# Reviewing nanobody swaps against a Fulvivirga HTH protein

The target is a helix-turn-helix (HTH) domain-containing protein from Fulvivirga, possibly one domain of a larger chain.

Target sequence: MTNDEKRNLYLRLDRMIRMKYKGGASALANRLGVSRSTFFRCIEEMKSMGAPIYYNELSQRYCYEEEGSFAFGFIRDITLERRD

The binder is a 121-residue nanobody.

Starting sequence: EVQLVESGGGLVQAGGSLRLSCAASGRGIRLNEMGWFRQAPGKERTFVARIEWSSGRTYYADSVKGRFTISRDNAKNTVYLQMNSLKPEDTAIYYCAAEVIISPTFVKVYWGQGTQVTVSS

The two are predicted to dock like this:
Amino acid sequence: MTNDEKRNLYLRLDRMIRMKYKGGASALANRLGVSRSTFFRCIEEMKSMGAPIYYNELSQRYCYEEEGSFAFGFIRDITLERRD
Amino acid sequence: EVQLVESGGGLVQAGGSLRLSCAASGRGIRLNEMGWFRQAPGKERTFVARIEWSSGRTYYADSVKGRFTISRDNAKNTVYLQMNSLKPEDTAIYYCAAEVIISPTFVKVYWGQGTQVTVSS
């Protein structure tokens, strides 16, 4: 998986969390077009970068424990035509 | 700042009824969902029922459909659980949960302390 593909995966999951998309690991993995194992790895990677992700049992979706959003590190110039 | 106050638990014979209440208190609360979970000794906490606050749409665990009814009082920020035809397997600590809208992109979940329901055979 390229750095751009991984970055897009993190941004999409962040957006799903902030937009209150319902569903557990299987549902979100399907929406992302990845396996459950890749989904869990994505979650753990985002947590290691400080994202306070948890599963909300009441509303049946992934949420943040604190208000915020996932932010990127440095973006290289070779991505000048990237979609925003 | 949001507090959940539960009431209505107790001891009841099988076939009996109980009504649980949970009031959410705090200034300017905007509720998104409220619901009930339960935890029997030595088991994981499980979903019982929930209600979407604005629509009033309800959802139930299969094990309680037809016997339990969740309802709300919008003016009092209070959710109720009417439990009928109680069985010994309904014995558990019942927890109230409330999802509060903090901002357009952030919600926070609050939990009550739990109330014991014991159904004797």
């Amino acid at each position: 998986m390229t750095n751009d593909e991984k970055r897009n995966l993190y941004l999409r999951l962040d957006r799903m969390i902030r937009m209150k998309y319902k569903g557990g690991a299987s549902a979100l993995a399907n929406r992302l077009g990845v396996s459950r194992s890749t989904f869990f790895r994505c979650i753990e990677e985002m947590k290691s970068m400080g994202a306070p992700i948890y599963y909300n049992e009441l509303s049946q979706r992934y949420c943040y424990e604190e208000e915020g959003s996932f932010a990127f590190g440095f973006i290289r110039d070779i991505t000048l035509e990237r979609r925003d | 700042e949001v507090q959940l106050v539960e009431s209505g638990g107790g001891l009841v014979q099988a076939g009996g009824s109980l009504r649980l209440s949970c009031a959410a208190s705090g200034r300017g609360i905007r509720l998104n969902e409220m619901g009930w979970f339960r935890q029997a000794p030595g088991k994981e906490r499980t979903f019982v029922a929930r209600i979407e606050w604005s629509s009033g749409r309800t959802y139930y665990a299969d094990s309680v459909k037809g016997r339990f009814t969740i309802s709300r009082d919008n003016a009092k920020n209070t959710v109720y659980l009417q439990m009928n035809s109680l069985k010994p397997e309904d014995t558990a600590i019942y927890y109230c949960a409330a999802e509060v809208i903090i901002s357009p992109t952030f919600v926070k979940v609050y939990w009550g302390q739990g109330t014991q329901v014991t159904v004797s055979s």

The target site spans a helix end and loop (R18 to K22), a strand-and-turn segment (Y54 to Y64) and an acidic loop (E65 to E67). Numbering is sequential along each chain, with no antibody scheme.

All structures and binding outcomes here are computed, not measured. Each mutant carries swaps in the binder and is compared with the incumbent, the best design so far. The first incumbent is the starting design, which has no reliable pose.

## F106->N, V107->W, V109->Y

For F106->N, V107->W and V109->Y, the predicted call is weakened binding. These CDR3 swaps remove one aromatic ring and add two. Neither design docks convincingly, so contacts cannot explain the loss.

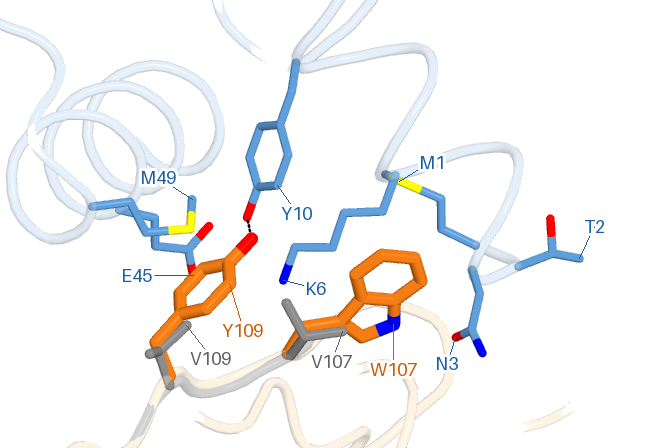
V107->W and V109->Y with target K6, Y10, E45 and M49, the old binder overlaid on the new pose (old side chains gray, new orange, target residues blue). Each close-up shows one of several predicted models, with close polar atoms joined by dashes; the description keeps to bonds found in a majority of the models.

## E99->R

If E99->R is applied, predicted binding goes down. The swap reverses a CDR3 charge, but placement is uncertain before and after, leaving the cause open.

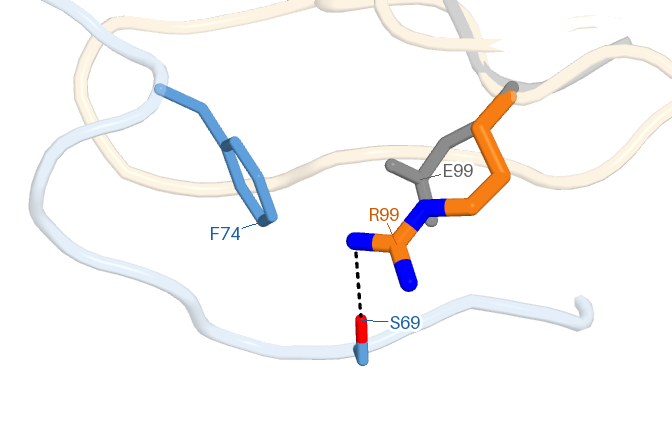
E99->R with target S69 and F74, the old binder overlaid on the new pose.

## I101->S

Following I101->S, the complex shows improved predicted binding and takes a defined pose. The CDR3 serine hydrogen-bonds to target K20, which an isoleucine side chain cannot do. A small polar group plausibly suits this charged loop. The mutant becomes the incumbent.

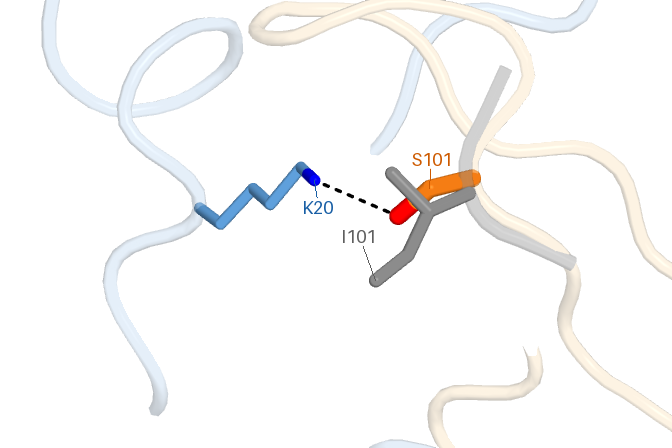
I101->S with target K20, the old binder overlaid on the new pose.

## E33->F, G35->K, V109->F

Together, E33->F, G35->K and V109->F appear highly detrimental to predicted binding. In the incumbent, CDR1's E33 forms a salt bridge with target K22 and rests against target L58 and S59. Binder G35 and V109 both graze target L58. The mutant has no dependable pose, perhaps because larger side chains crowd that leucine.

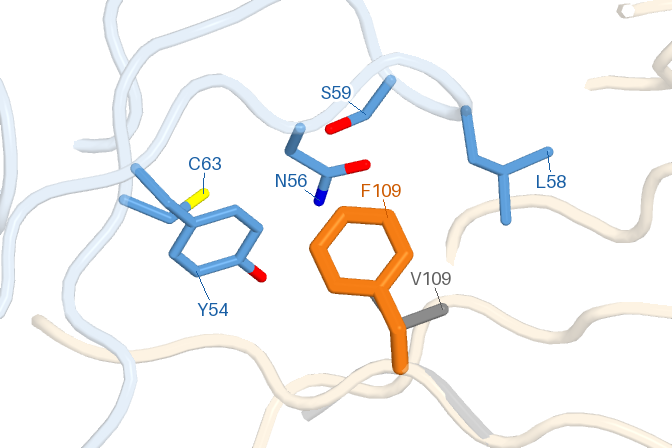
V109->F with target Y54, N56 and L58, the mutant overlaid on the earlier pose.

## R50->T

Once R50->T is in the sequence, predicted affinity is lower. CDR2's R50 hydrogen-bonds to the backbone of target L58 and lies against L58 and Q60, though close to the like-charged target K22. Threonine removes that charge, yet the pose becomes uncertain. Relieving the repulsion is apparently not enough alone.

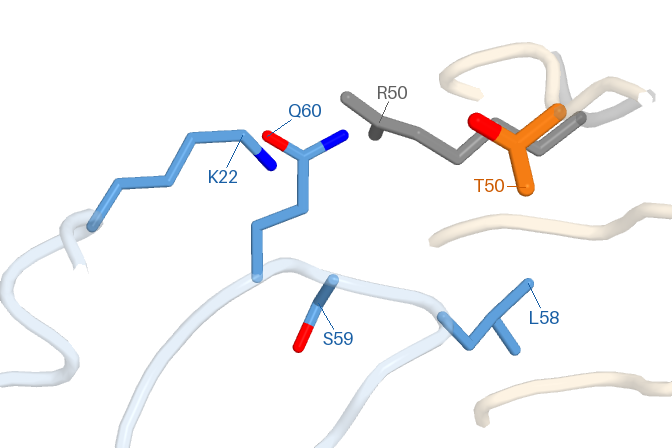
R50->T with target K22, L58, S59 and Q60.

## E33->H, R50->T, A97->P

Of the mutant carrying E33->H, R50->T and A97->P and the incumbent, the better predicted binder is the mutant. H33 gives up the salt bridge to target K22 but still leans on target L58 and S59. T50 keeps the backbone hydrogen bond and packing at L58, while CDR3's P97 presses on that leucine where alanine only brushed it. Binder R57 now sits near the like-charged K22.

Since R50->T loses alone, its value seems to depend on its companions, perhaps through a snugger fit around L58. All three carry forward.

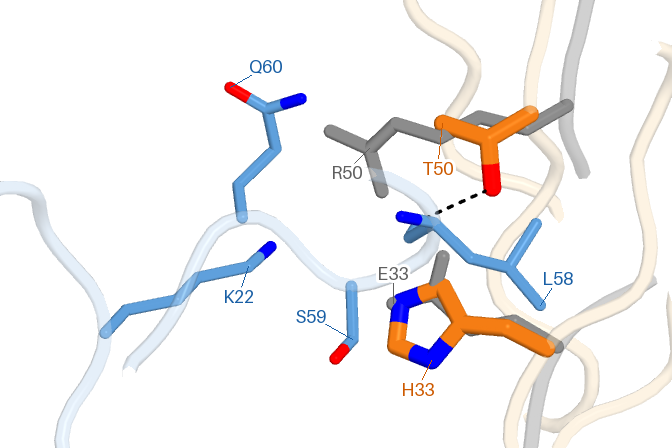
R50->T and E33->H with target K22, L58, S59 and Q60.

## H33->L, S103->R, P104->D

For H33->L, S103->R and P104->D, the predicted call is sharply weakened binding. The swaps replace H33's ring against target L58 and S59, S103's hydrogen bond to target E67, and a proline skimming target R18 and K20. The new charges look complementary, but no credible pose remains. Loop shape may matter more.

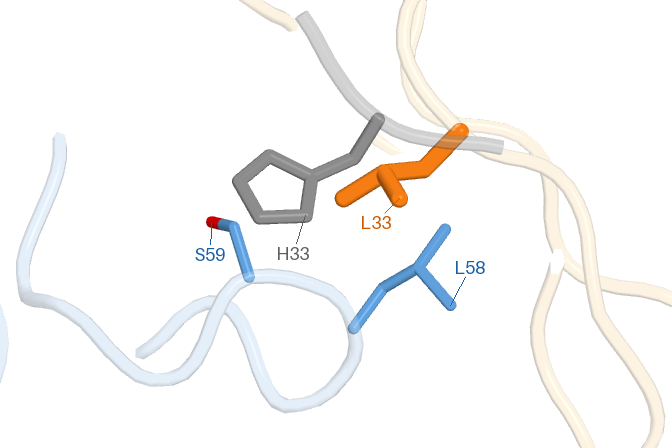
H33->L with target L58 and S59.

## N32->P, P104->S, F106->A

If N32->P, P104->S and F106->A are applied, predicted binding falls steeply and docking becomes unreliable. Binder N32 and P104 only graze the target, whereas F106 lies across target E65, E66 and E67. Losing that ring is a plausible cause, though the proline changes could also reshape both loops.

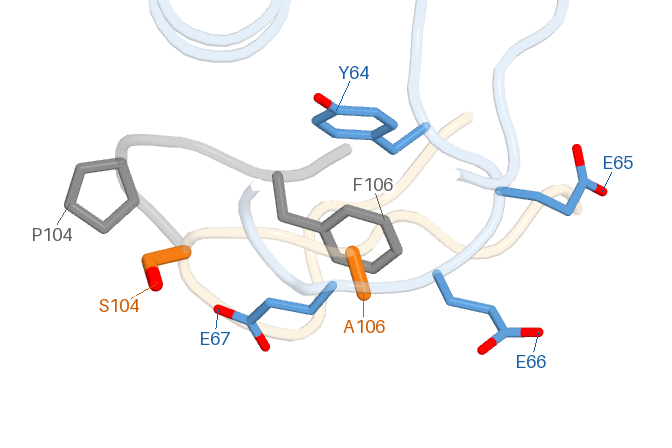
F106->A and P104->S with target Y64 to E67, the mutant overlaid on the earlier pose.

## Y59->L, P97->S, A98->I

Following Y59->L, P97->S and A98->I, the modelled complex shows badly impaired binding and no settled pose. Binder Y59 rests on target Q60, P97 on target L58, and A98 just reaches L58. A polar serine and bulkier isoleucine may both fit that leucine poorly.

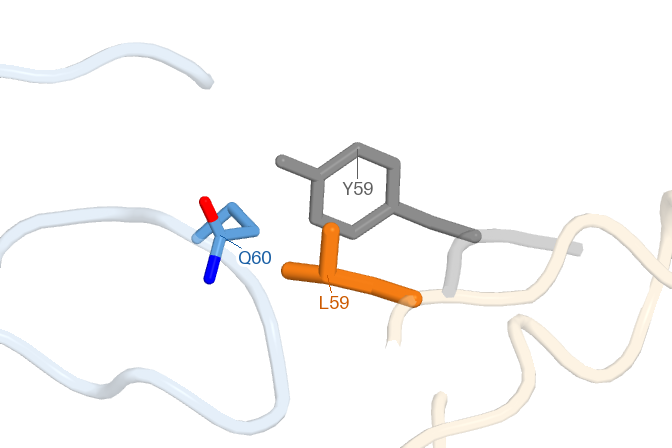
Y59->L with target Q60.

## T105->S, F106->N, V107->F

Jointly, T105->S, F106->N and V107->F appear very detrimental to predicted binding. S105 loses threonine's packing on target R18, and N106 finds no lasting partner in place of the acidic loop. F107 keeps contact with target K20 and adds R61.

Elsewhere, binder H33 gains a hydrogen bond to target K22, but binder E99 loses one to target N56. The gains seem not to repay the loosened CDR3.

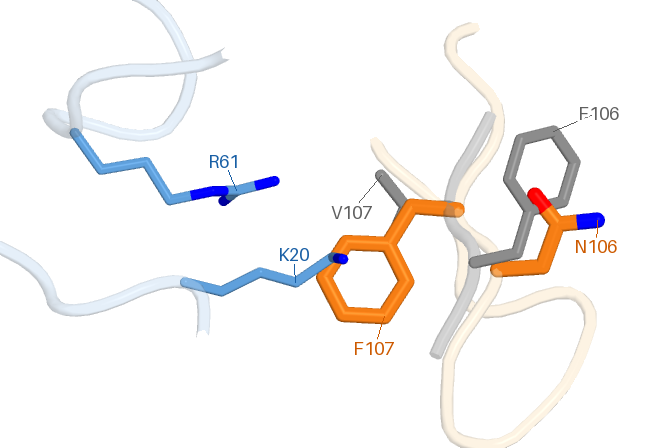
V107->F and F106->N with target K20 and R61, the old binder overlaid on the new pose.

## N32->G, T105->A

Once N32->G and T105->A are in, predicted affinity is much lower, with no trustworthy pose. Binder N32 only skims target K20, while T105 sits against target R18. Trimming the threonine may cost that packing, and glycine may loosen CDR1.

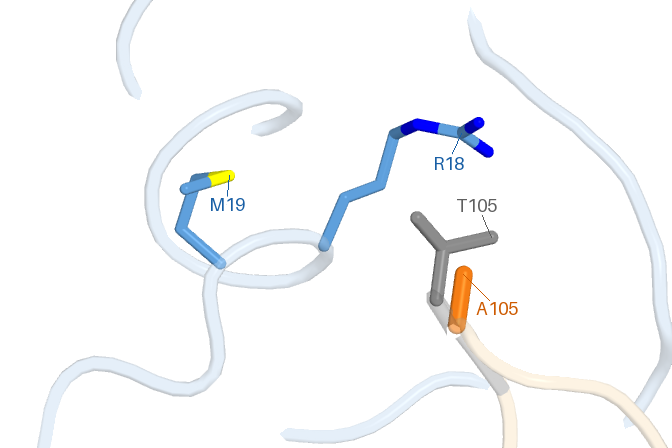
T105->A with target R18 and M19.

## P97->W, S103->K, F106->N

Between the P97->W, S103->K, F106->N mutant and the incumbent, the predicted better binder is the incumbent, by far. Tryptophan may be too large beside target L58. The other swaps replace the serine bonded to target E67 and the ring lying on target E65 to E67. The mutant's placement is uncertain.

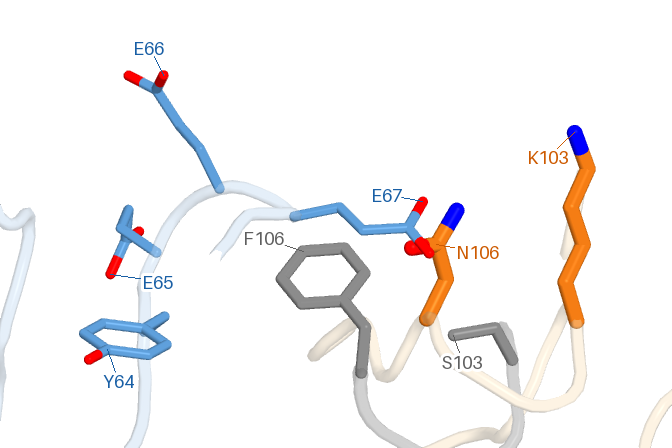
F106->N and S103->K with target Y64 to E67, the mutant overlaid on the earlier pose.

## N32->D, V107->T

For N32->D and V107->T, the predicted call is greatly improved binding. Threonine is about valine's size but has a hydroxyl, and it trades packing on target K20 for a hydrogen bond to target R61. D32 only brushes target K20 and S59, though its charge may suit the basic surroundings. Binder framework residue F47 gains contact with target E57. Neither swap is isolated, and both carry forward.

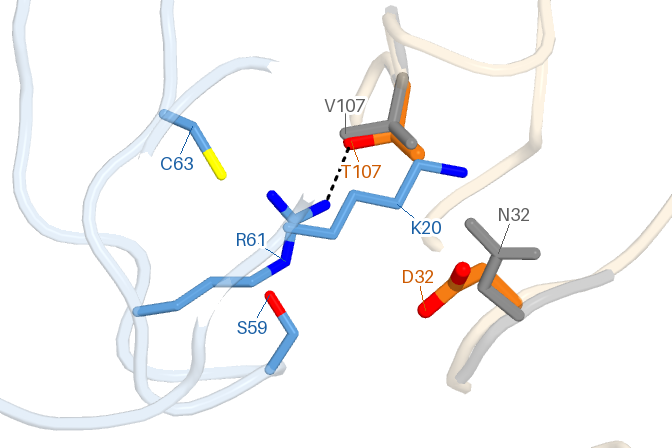
V107->T and N32->D with target K20, S59, R61 and C63.

## D32->K, T50->N, F106->Y

If D32->K, T50->N and F106->Y are applied, predicted binding drops heavily and the pose dissolves. K32 brings positive charge near target K20, N50 replaces the threonine holding target L58, and Y106 adds a hydroxyl by the acidic loop. Any of these could be responsible.

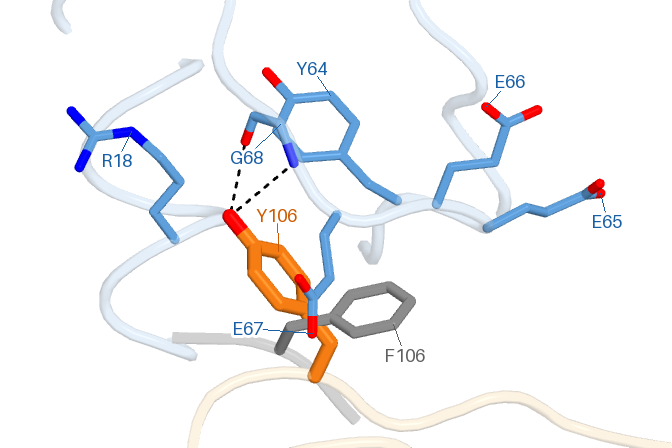
F106->Y with target R18 and Y64 to G68.

## H33->W, E99->R

Following H33->W and E99->R, the modelled complex shows severely impaired binding and no firm pose. Binder E99 hydrogen-bonds to target N56 and S59 and forms a salt bridge with target R61, which arginine would likely repel. Tryptophan may also crowd target L58 and S59.

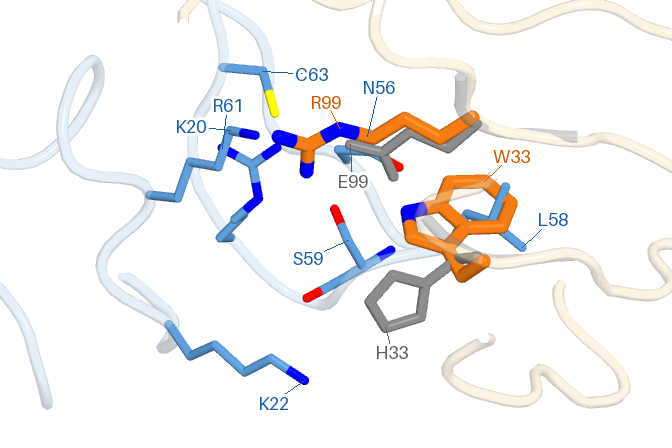
E99->R and H33->W with target N56, L58, S59 and R61, the mutant overlaid on the earlier pose.

## Y59->T, S101->Y, F106->L

As a set, Y59->T, S101->Y and F106->L appear strongly detrimental to predicted binding. T59 hardly reaches target Q60, and L106 covers target E66 and E67 but misses E65. Y101 only grazes target K20, as S101 does by this stage.

Binder D32 gains a salt bridge to target R61, but binder T107 loses its hydrogen bond there and T105 leaves target R18. Smaller side chains at 59 and 106 seem to cover too little surface.

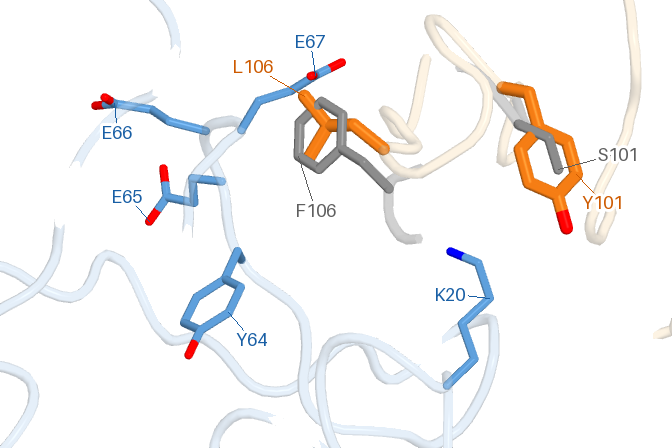
F106->L and S101->Y with target K20 and Y64 to E67.

## H33->M, E99->L, T105->Y

Once H33->M, E99->L and T105->Y are in, predicted affinity is far lower and docking is uncertain. Leucine cannot make E99's polar bonds to target N56, S59 and R61. Methionine replaces the ring against target L58 and S59, and tyrosine may be too bulky beside target R18.

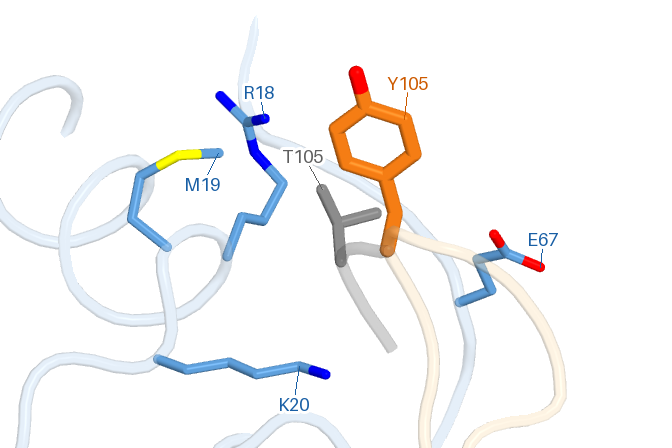
T105->Y with target R18, M19, K20 and E67, the mutant overlaid on the earlier pose.

## The resulting design

The best design overall carries I101->S, E33->H, R50->T, A97->P, N32->D and V107->T. It is predicted to bind far better than the start, with a confidently modelled interface.

Final sequence: EVQLVESGGGLVQAGGSLRLSCAASGRGIRLDHMGWFRQAPGKERTFVATIEWSSGRTYYADSVKGRFTISRDNAKNTVYLQMNSLKPEDTAIYYCPAEVSISPTFTKVYWGQGTQVTVSS

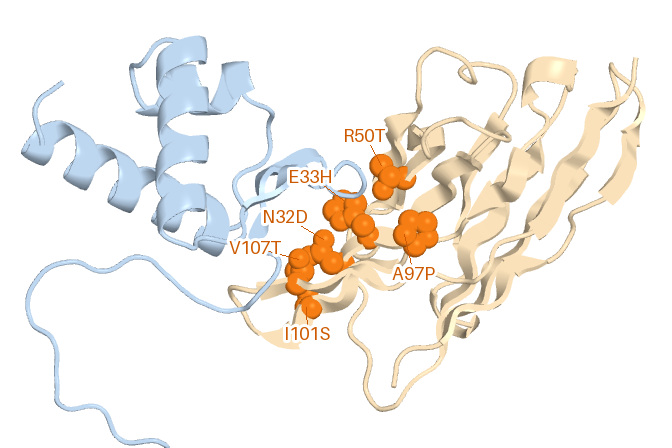
The whole complex, with the target pale blue, the binder pale orange and side chains that differ from the start as orange spheres.

## What this target wants

The predictions favor a close fit around target L58, supplied by binder H33, F37, T50 and P97, with binder F37 and F47 against target E57. They also favor polar partners for target R61: an acid at binder 99, which also bonds to target N56 and S59, and a small hydroxyl side chain at 107. Serine at binder 101 and aspartate at 32 accompany predicted gains, though both end with only light contacts.

Around this core, binder F106 covers target E65 to E67, S103 bonds to target E67, T105 rests on target R18 and Y59 on target Q60. Binder E52 pairs with target K22, while the nearby like charge of binder R57 remains untested.

The predictions argue against very bulky side chains around target L58, positive charge at binder 32 or 99, and smaller side chains at 59, 105 or 106. Most of this evidence comes from combined swaps, so it supports these patterns more firmly than any single substitution.